Scientist: The target is a bacterial clan AA aspartic protease, or possibly one domain of it: MISGSVRNREAIIEIEVSAPGQPPQQVAAVIDTGYNGYLTLPGQLVTALRLPFVGHRRGTLADGSVTRLDVYLATVPWHGHPKEVLISQAAGAPLIGMSLLDGSRMTVDVVDGGDVTIDELP

The starting binder is a nanobody, numbered sequentially along its chain: QVQLVESGGGLVQAGGSLRLSCGASGTSISSLSMGWYRQASGKQRELVASIYPDGDTEYADSVKGRFTISRDNAKNTVYLQMNSLKPEDTAVYYCKALDVDGDDMRTYWGQGTQVTVSS

Backbone model:
């Protein structure tokens, strides 16, 4: 069972993020069901964790132009097992998206200090 | 259909060398992350070496300095050069490909090749 709490109207859990040959680091991440990827991390953390580059995706800038956004690979313990996850670089707090939540039941008591729990679906 | 086929396994004396090959079909490996994993009898599958699209490599601590991963995009093949082999290296070795397309991730595995290192 993965658990966390609501703070400042955000559902927050602590996850361990690692790359091969590096010690894992604990990361506080906000659950964002509007994000369909796995996990975003700010560039400073991508660099500090030495996450390997594994591909790219298209991004659209505010002026409508298309750019290439780099995608990285990390391992996160998830439901008791190491899980490979794709990392998109984004400013701000790390975000957990629907691709990481896939196969889970999430329960959130939406009050300050409320419980967040994530259980594996059968 | 994507297929990975390992070859080059066999029986070798401690201190010897082997070179494993992983031929890919149904996709190009040029933009993929490729890796070698191994599974000894009764143990979980573990990473041995990875090579990423930018050419960066990573190795398990137990094989650093002895094993080298490389790729030949023209032959669509990934190699694992294994030197100074030890009995502890005995395992089935699997080739893995990771195909990343935006937010989608697809993993492919080969069927494995046995490496046995005798003392």
């Amino acid at each position: 069972m993965i658990s966390g709490s609501v703070r400042n109207r955000e559902a927050i859990i602590e996850i361990e993020v690692s790359a091969p040959g590096q010690p894992p680091q604990q990361v506080a991440a906000v659950i964002d069901t509007g994000y369909n990827g796995y996990l975003t991390l700010p560039g400073q953390l991508v660099t500090a964790l030495r996450l390997p580059f594994v591909g790219h995706r298209r991004g659209t800038l505010a002026d409508g132009s298309v750019t290439r956004l780099d995608v990285y690979l990390a391992t996160v313990p998830w439901h008791g097992h190491p899980k490979e996850v794709l990392i998109s670089q984004a400013a701000g707090a790390p975000l957990i998206g629907m691709s990481l939540l896939d196969g889970s039941r999430m329960t959130v008591d939406v009050v300050d200090g409320g419980d967040v729990t994530i259980d594996e679906l059968p | 259909q994507v297929q990975l086929v390992e070859s080059g396994g066999g029986l070798v004396q401690a201190g010897g060398s082997l070179r494993l090959s992983c031929g890919a079909s149904g996709t190009s490996i040029s933009s993929l992350s490729m890796g070698w994993y191994r599974q000894a009898s009764g143990k979980q599958r573990e990473l041995v070496a990875s090579i990423y699209p930018d050419g960066d490599t990573e190795y398990a601590d137990s094989v650093k300095g002895r094993f080298t991963i490389s790729r030949d995009n023209a032959k669509n093949t990934v190699y694992l050069q294994m030197n100074s082999l030890k009995p502890e290296d005995t395992a089935v070795y699997y080739c893995k490909a990771l195909d990343v397309d935006g937010d989608d991730m697809r993993t492919y595995w080969g069927q494995g090749t046995q490496v046995t290192v005798s003392s």

Where does it sit?

Colleague: Mainly against the target's strands. In the binder's CDR2, Y52, P53 and D54 cover the target's P52, F53 and V54. From CDR3, L98 meets target L73, V100 meets V54 and L86, and M105 meets E84 and L86. Binder K96 and D103 form salt bridges with target E84 and R57, respectively. All structures and effects here are computed by comparing predicted interfaces, not measured.

Scientist: What's the binding outcome of S33G+V100P+G102L?

Colleague: A large predicted reduction, with no reliable pose. Binder V100 loses its modelled seat on target V54 and L86, while S33 in CDR1 and G102 in CDR3 had only grazed the target. Introducing proline and replacing glycine could both distort CDR3.

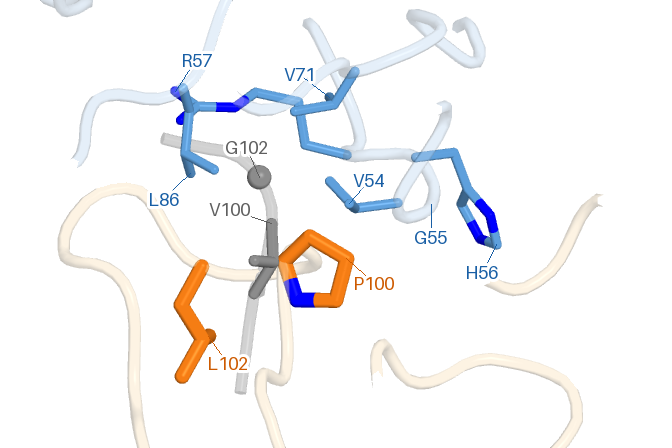
V100P and G102L near target V54, R57, V71 and L86, with old side chains gray, new ones orange and target residues blue. Here and below, any dashes link polar atoms that lie close in one sampled model; the text goes by what most predictions agree on, which may be fewer bonds.

Scientist: Characterise the effect of S31T+E58Y+M105K on binding.

Colleague: Favourable in the prediction, so this becomes the working design. Binder K105 keeps methionine's contacts, adds target Y38 and hydrogen-bonds to the E84 backbone. In CDR2, Y58 lies against target P20 and G21, where glutamate made only glancing contact; aromatic rings often suit proline. T31 in CDR1 still just brushes target V54. Binder L98 also gains target V54, and V100 gains V71.

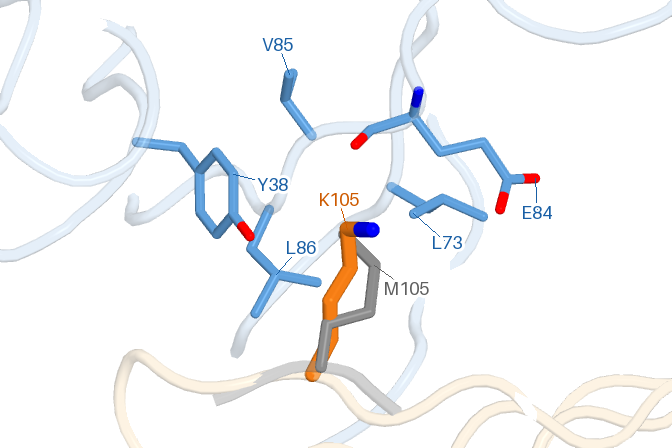
M105K beside target Y38, E84 and L86.

Scientist: Briefly: S33Y+G102A+D104Y and binding?

Colleague: Predicted to impair it greatly. Binder Y33 rests on target V54, but A102 hardly reaches R57 and Y104 in CDR3 finds no steady partner. Binder D103 loses its salt bridge to target R57, and K105 its packing on E84, suggesting that the added bulk shifts CDR3.

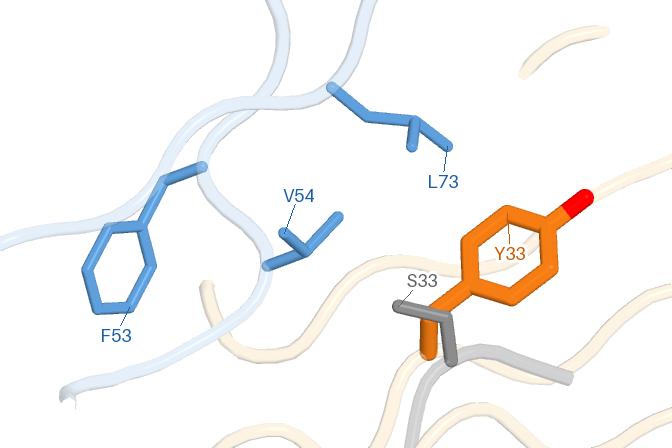
S33Y beside target F53, V54 and L73.

Scientist: What's the outcome of T31D+D54I?

Colleague: A large drop in predicted binding. Binder I54 meets target F53 just as aspartate did, while D31 loses threonine's faint touch on V54. Binder L98, V100 and K105 also lose target V54, V71 and Y38, respectively. The local changes don't explain that wider loosening.

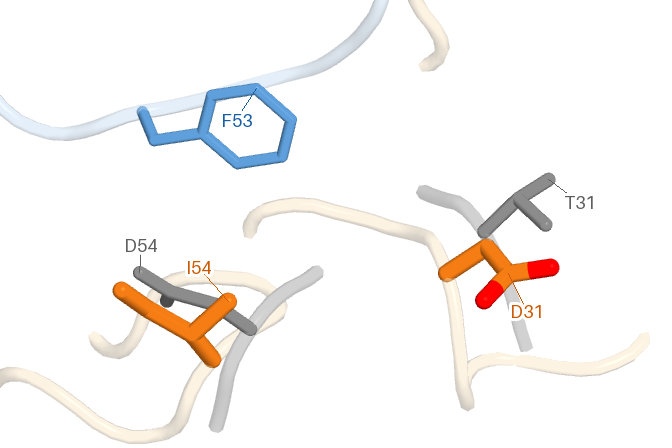
D54I and T31D, with target F53.

Scientist: Characterise the effect of Y52I+L98E+D104F.

Colleague: Strongly unfavourable: no dependable complex is predicted. Binder Y52 had covered target P52 and V54, L98 had covered V54 and L73, and D104 was peripheral. Losing the ring and putting a charge against hydrophobic side chains are both plausible causes.

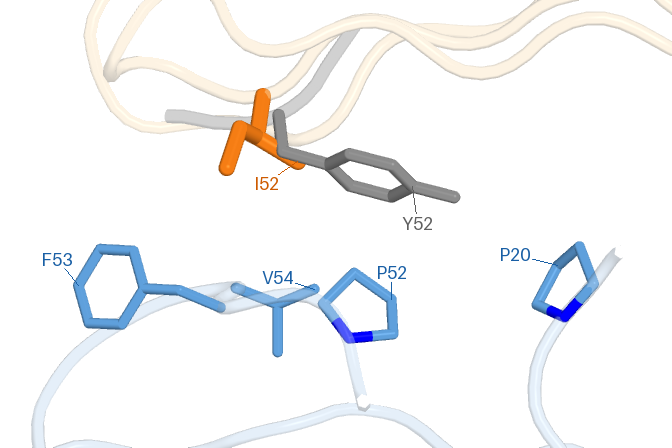
Y52I overlaid on the earlier pose, near target P52, F53 and V54.

Scientist: Briefly: D103Y+R106Y and binding?

Colleague: Predicted to improve it, and both mutations join the working design. Binder D103 had touched target G37 and paired with R57. Tyrosine gives up that salt bridge but spreads across Y35, N36, G37 and R57, hydrogen-bonding to the arginine. Position 106 in CDR3 has no steady contact either way, so the broader coverage at 103 is the likelier cause, though it isn't isolated.

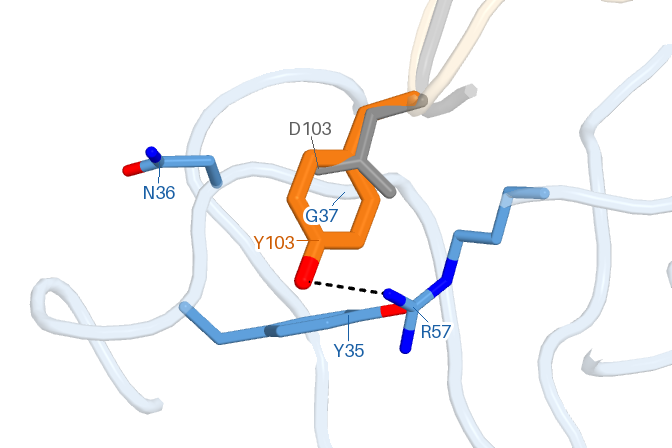
D103Y beside target Y35, N36, G37 and R57.

Scientist: What's the binding outcome of T31I+V100M+Y103M?

Colleague: A large computed reduction. Binder M100 keeps valine's partners and adds target G55 and R57, but M103 only skims R57, losing tyrosine's loop contacts and hydrogen bond. Binder I31 has no steady contact, and K105 stops packing on target E84. Extra reach at 100 apparently can't compensate.

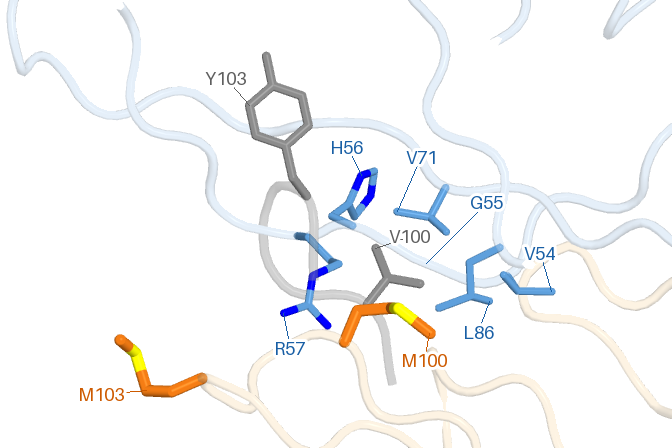
Y103M and V100M near target V54, G55, R57 and L86, with the old binder overlaid on the new pose.

Scientist: Characterise the effect of T31Y+Y58I+G102D.

Colleague: Very unfavourable in the model, which finds no trustworthy pose. Binder Y58 had lain on target P20 and G21, whereas T31 and G102 barely met the target. Isoleucine may cover that loop less well than a flat ring, but any of these mutations could be responsible.

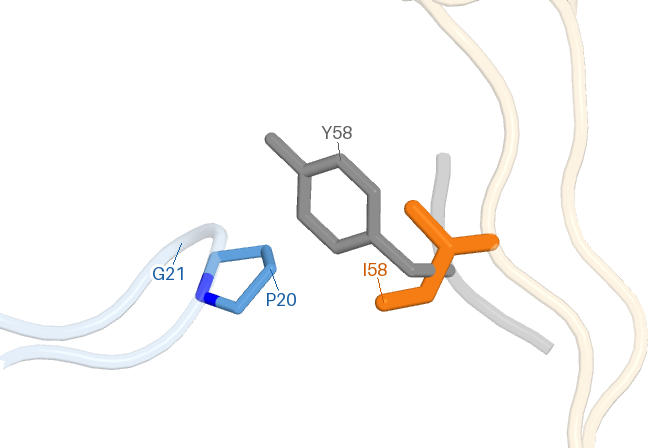
Y58I beside target P20 and G21.

Scientist: Briefly: Y58I+L98E and binding?

Colleague: Expected to impair it severely, again without a credible pose. The binder loses the ring against target P20 and G21 and the leucine against V54 and L73. Burying glutamate there is probably costly, and target E84 nearby could repel it. Neither mutation appears alone, so the blame stays shared.

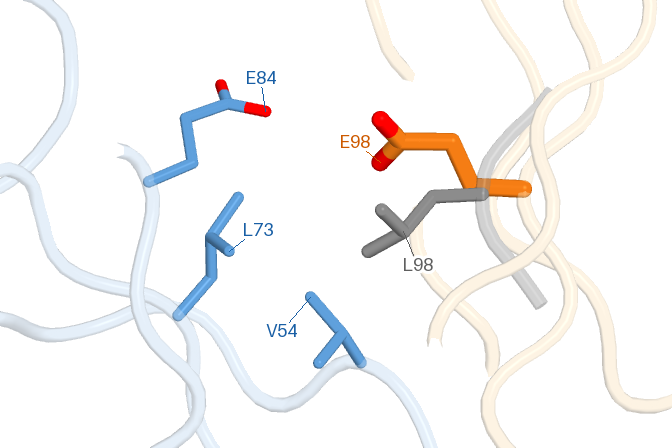
L98E near target V54, L73 and E84.

Scientist: What's the outcome of V100H+Y103A+K105L?

Colleague: A steep predicted decline. Of their predecessors' target partners, binder H100 keeps only L86 and A103 only N36. L105 preserves lysine's packing but not its hydrogen bond. Binder G102 gains a backbone hydrogen bond to target R57, yet Y52 and L98 slip off target V54, and P53 off F53. Weaker CDR3 anchoring seems to unsettle CDR2 too.

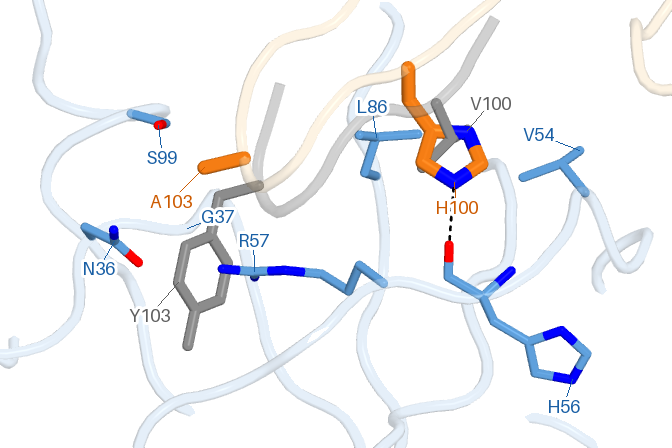
Y103A and V100H near target N36, V54, R57 and L86.

Scientist: Characterise the effect of P53D+Y103Q.

Colleague: Highly unfavourable, with no convincing pose predicted. Binder P53 had sat on target F53 and V54, a nonpolar patch likely to suit aspartate poorly. Glutamine at 103 can hydrogen-bond, but lacks the ring that spanned target Y35 to G37.

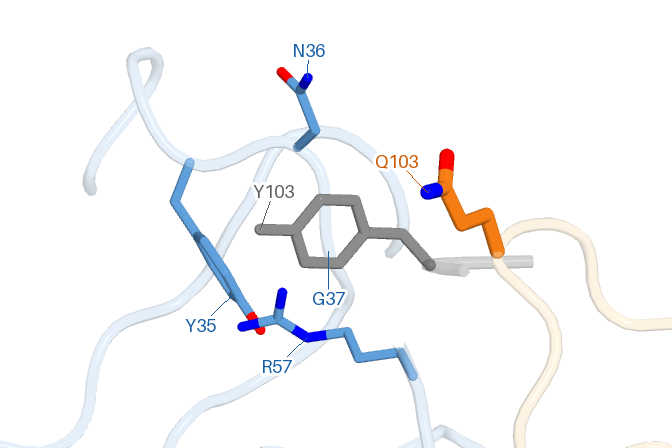
Y103Q overlaid on the earlier pose, near target Y35, N36, G37 and R57.

Scientist: Briefly: Y52F+V100Q and binding?

Colleague: Modelled to impair it greatly, leaving the pose uncertain. Binder position 52 loses only a hydroxyl beside target P52 and V54. Glutamine at 100 brings a polar amide to target V54, V71 and L86, which looks the harsher change, although Y52F isn't cleared.

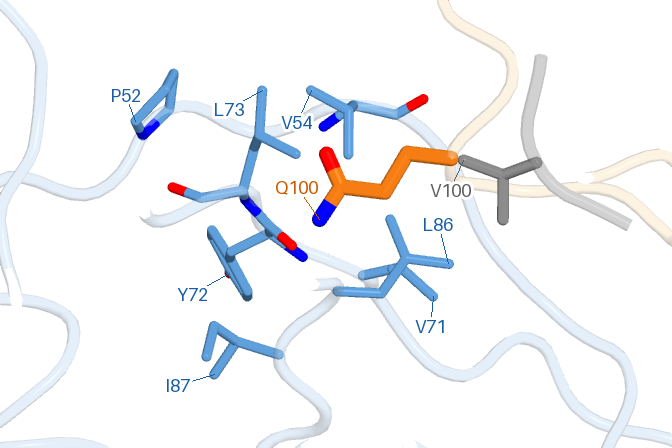
V100Q overlaid on the earlier pose, near target V54, V71 and L86.

Scientist: What's the binding outcome of S33N+P53T?

Colleague: A large predicted reduction, and no settled pose. Binder S33 had grazed target V54, and P53 had rested on F53 and V54. Asparagine adds polar bulk beside that patch, while threonine removes proline's rigidity; either could disturb the fit.

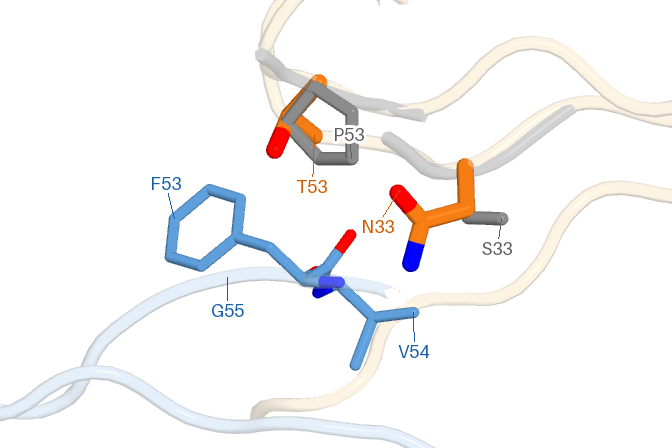
S33N and P53T overlaid on the earlier pose, near target F53 and V54.

Scientist: Characterise the effect of L32N+S33A+D99E.

Colleague: Favourable: predicted binding improves, making this the working design. Binder A33 sits against target V54, which serine only brushed, although L98 loses its own contact there. A small nonpolar group plausibly fits without crowding. Binder positions 32 in CDR1 and 99 in CDR3 have no steady contacts before or after, but could contribute through loop shape.

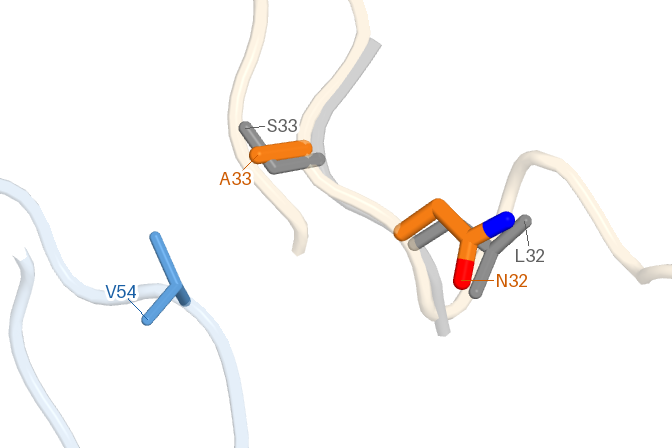
S33A and L32N, with target V54.

Scientist: Briefly: Y52F+G102A+K105G and binding?

Colleague: Predicted to impair it badly, with no reliable placement. Glycine at binder 105 removes the side chain that lay along target Y38, E84 and L86, probably the largest loss. Y52F beside target P52 and V54, and G102A near R57 and L86, are subtler but may also matter.

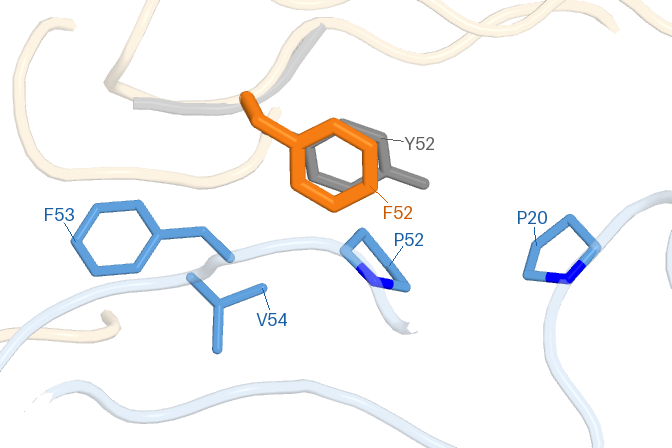
Y52F overlaid on the earlier pose, near target P52, F53 and V54.

Scientist: What's the outcome of G102Y+Y103F?

Colleague: A predicted reduction, though milder than the other losses. Binder F103 keeps tyrosine's packing but cannot make its hydrogen bond to target R57. Y102 now leans on R57, which glycine barely reached, and binder A33 loses target V54. The ring at 103 may preserve much of the fit, with the missing hydroxyl or the bulk at 102 explaining the cost.

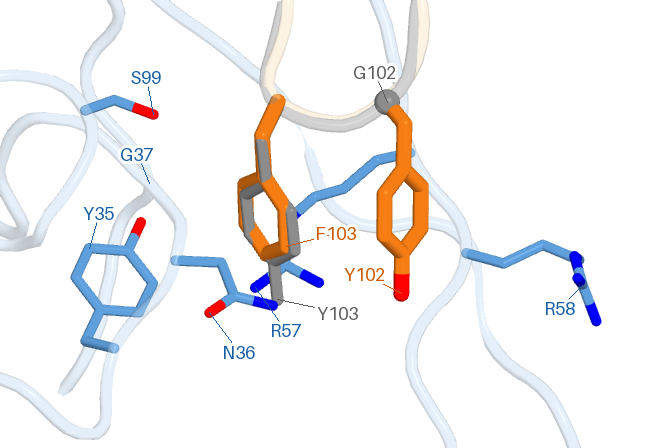
Y103F and G102Y near target Y35, N36, G37 and R57.

Scientist: Which design comes out best overall?

Colleague: The one carrying S31T+L32N+S33A+E58Y+D99E+D103Y+M105K+R106Y. Its predicted binding is far better than the start's, with a confidently modelled interface in which framework L47 also meets target P20. Its sequence is: QVQLVESGGGLVQAGGSLRLSCGASGTSISTNAMGWYRQASGKQRELVASIYPDGDTYYADSVKGRFTISRDNAKNTVYLQMNSLKPEDTAVYYCKALEVDGYDKYTYWGQGTQVTVSS

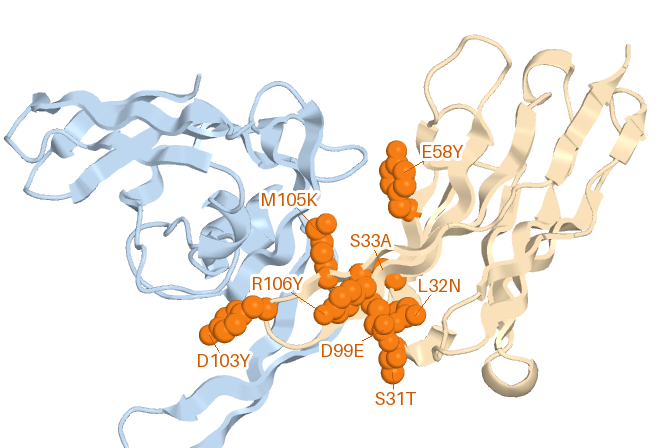
The final complex, target pale blue and binder pale orange, with side chains that differ from the start as orange spheres.

Scientist: So what does this target want from a binder?

Colleague: The predictions favour compact nonpolar side chains over its hydrophobic strands: binder A33 and P53 on target V54, L98 on L73, and V100 on V54, V71 and L86. Around them, they favour tyrosines: binder Y52 on target P52 and V54, Y58 on P20 and G21, and Y103 across Y35 to G37, hydrogen-bonded to R57. Target E84 is matched by lysines, binder K96 supplying a salt bridge and K105 a backbone hydrogen bond plus packing on Y38 and L86.

They disfavour polar or charged replacements at binder 53, 98 and 100, losing the rings at 52, 58 or 103, bulk at 33, and replacing G102. Since every design changes several residues together, these preferences remain inferences from combinations.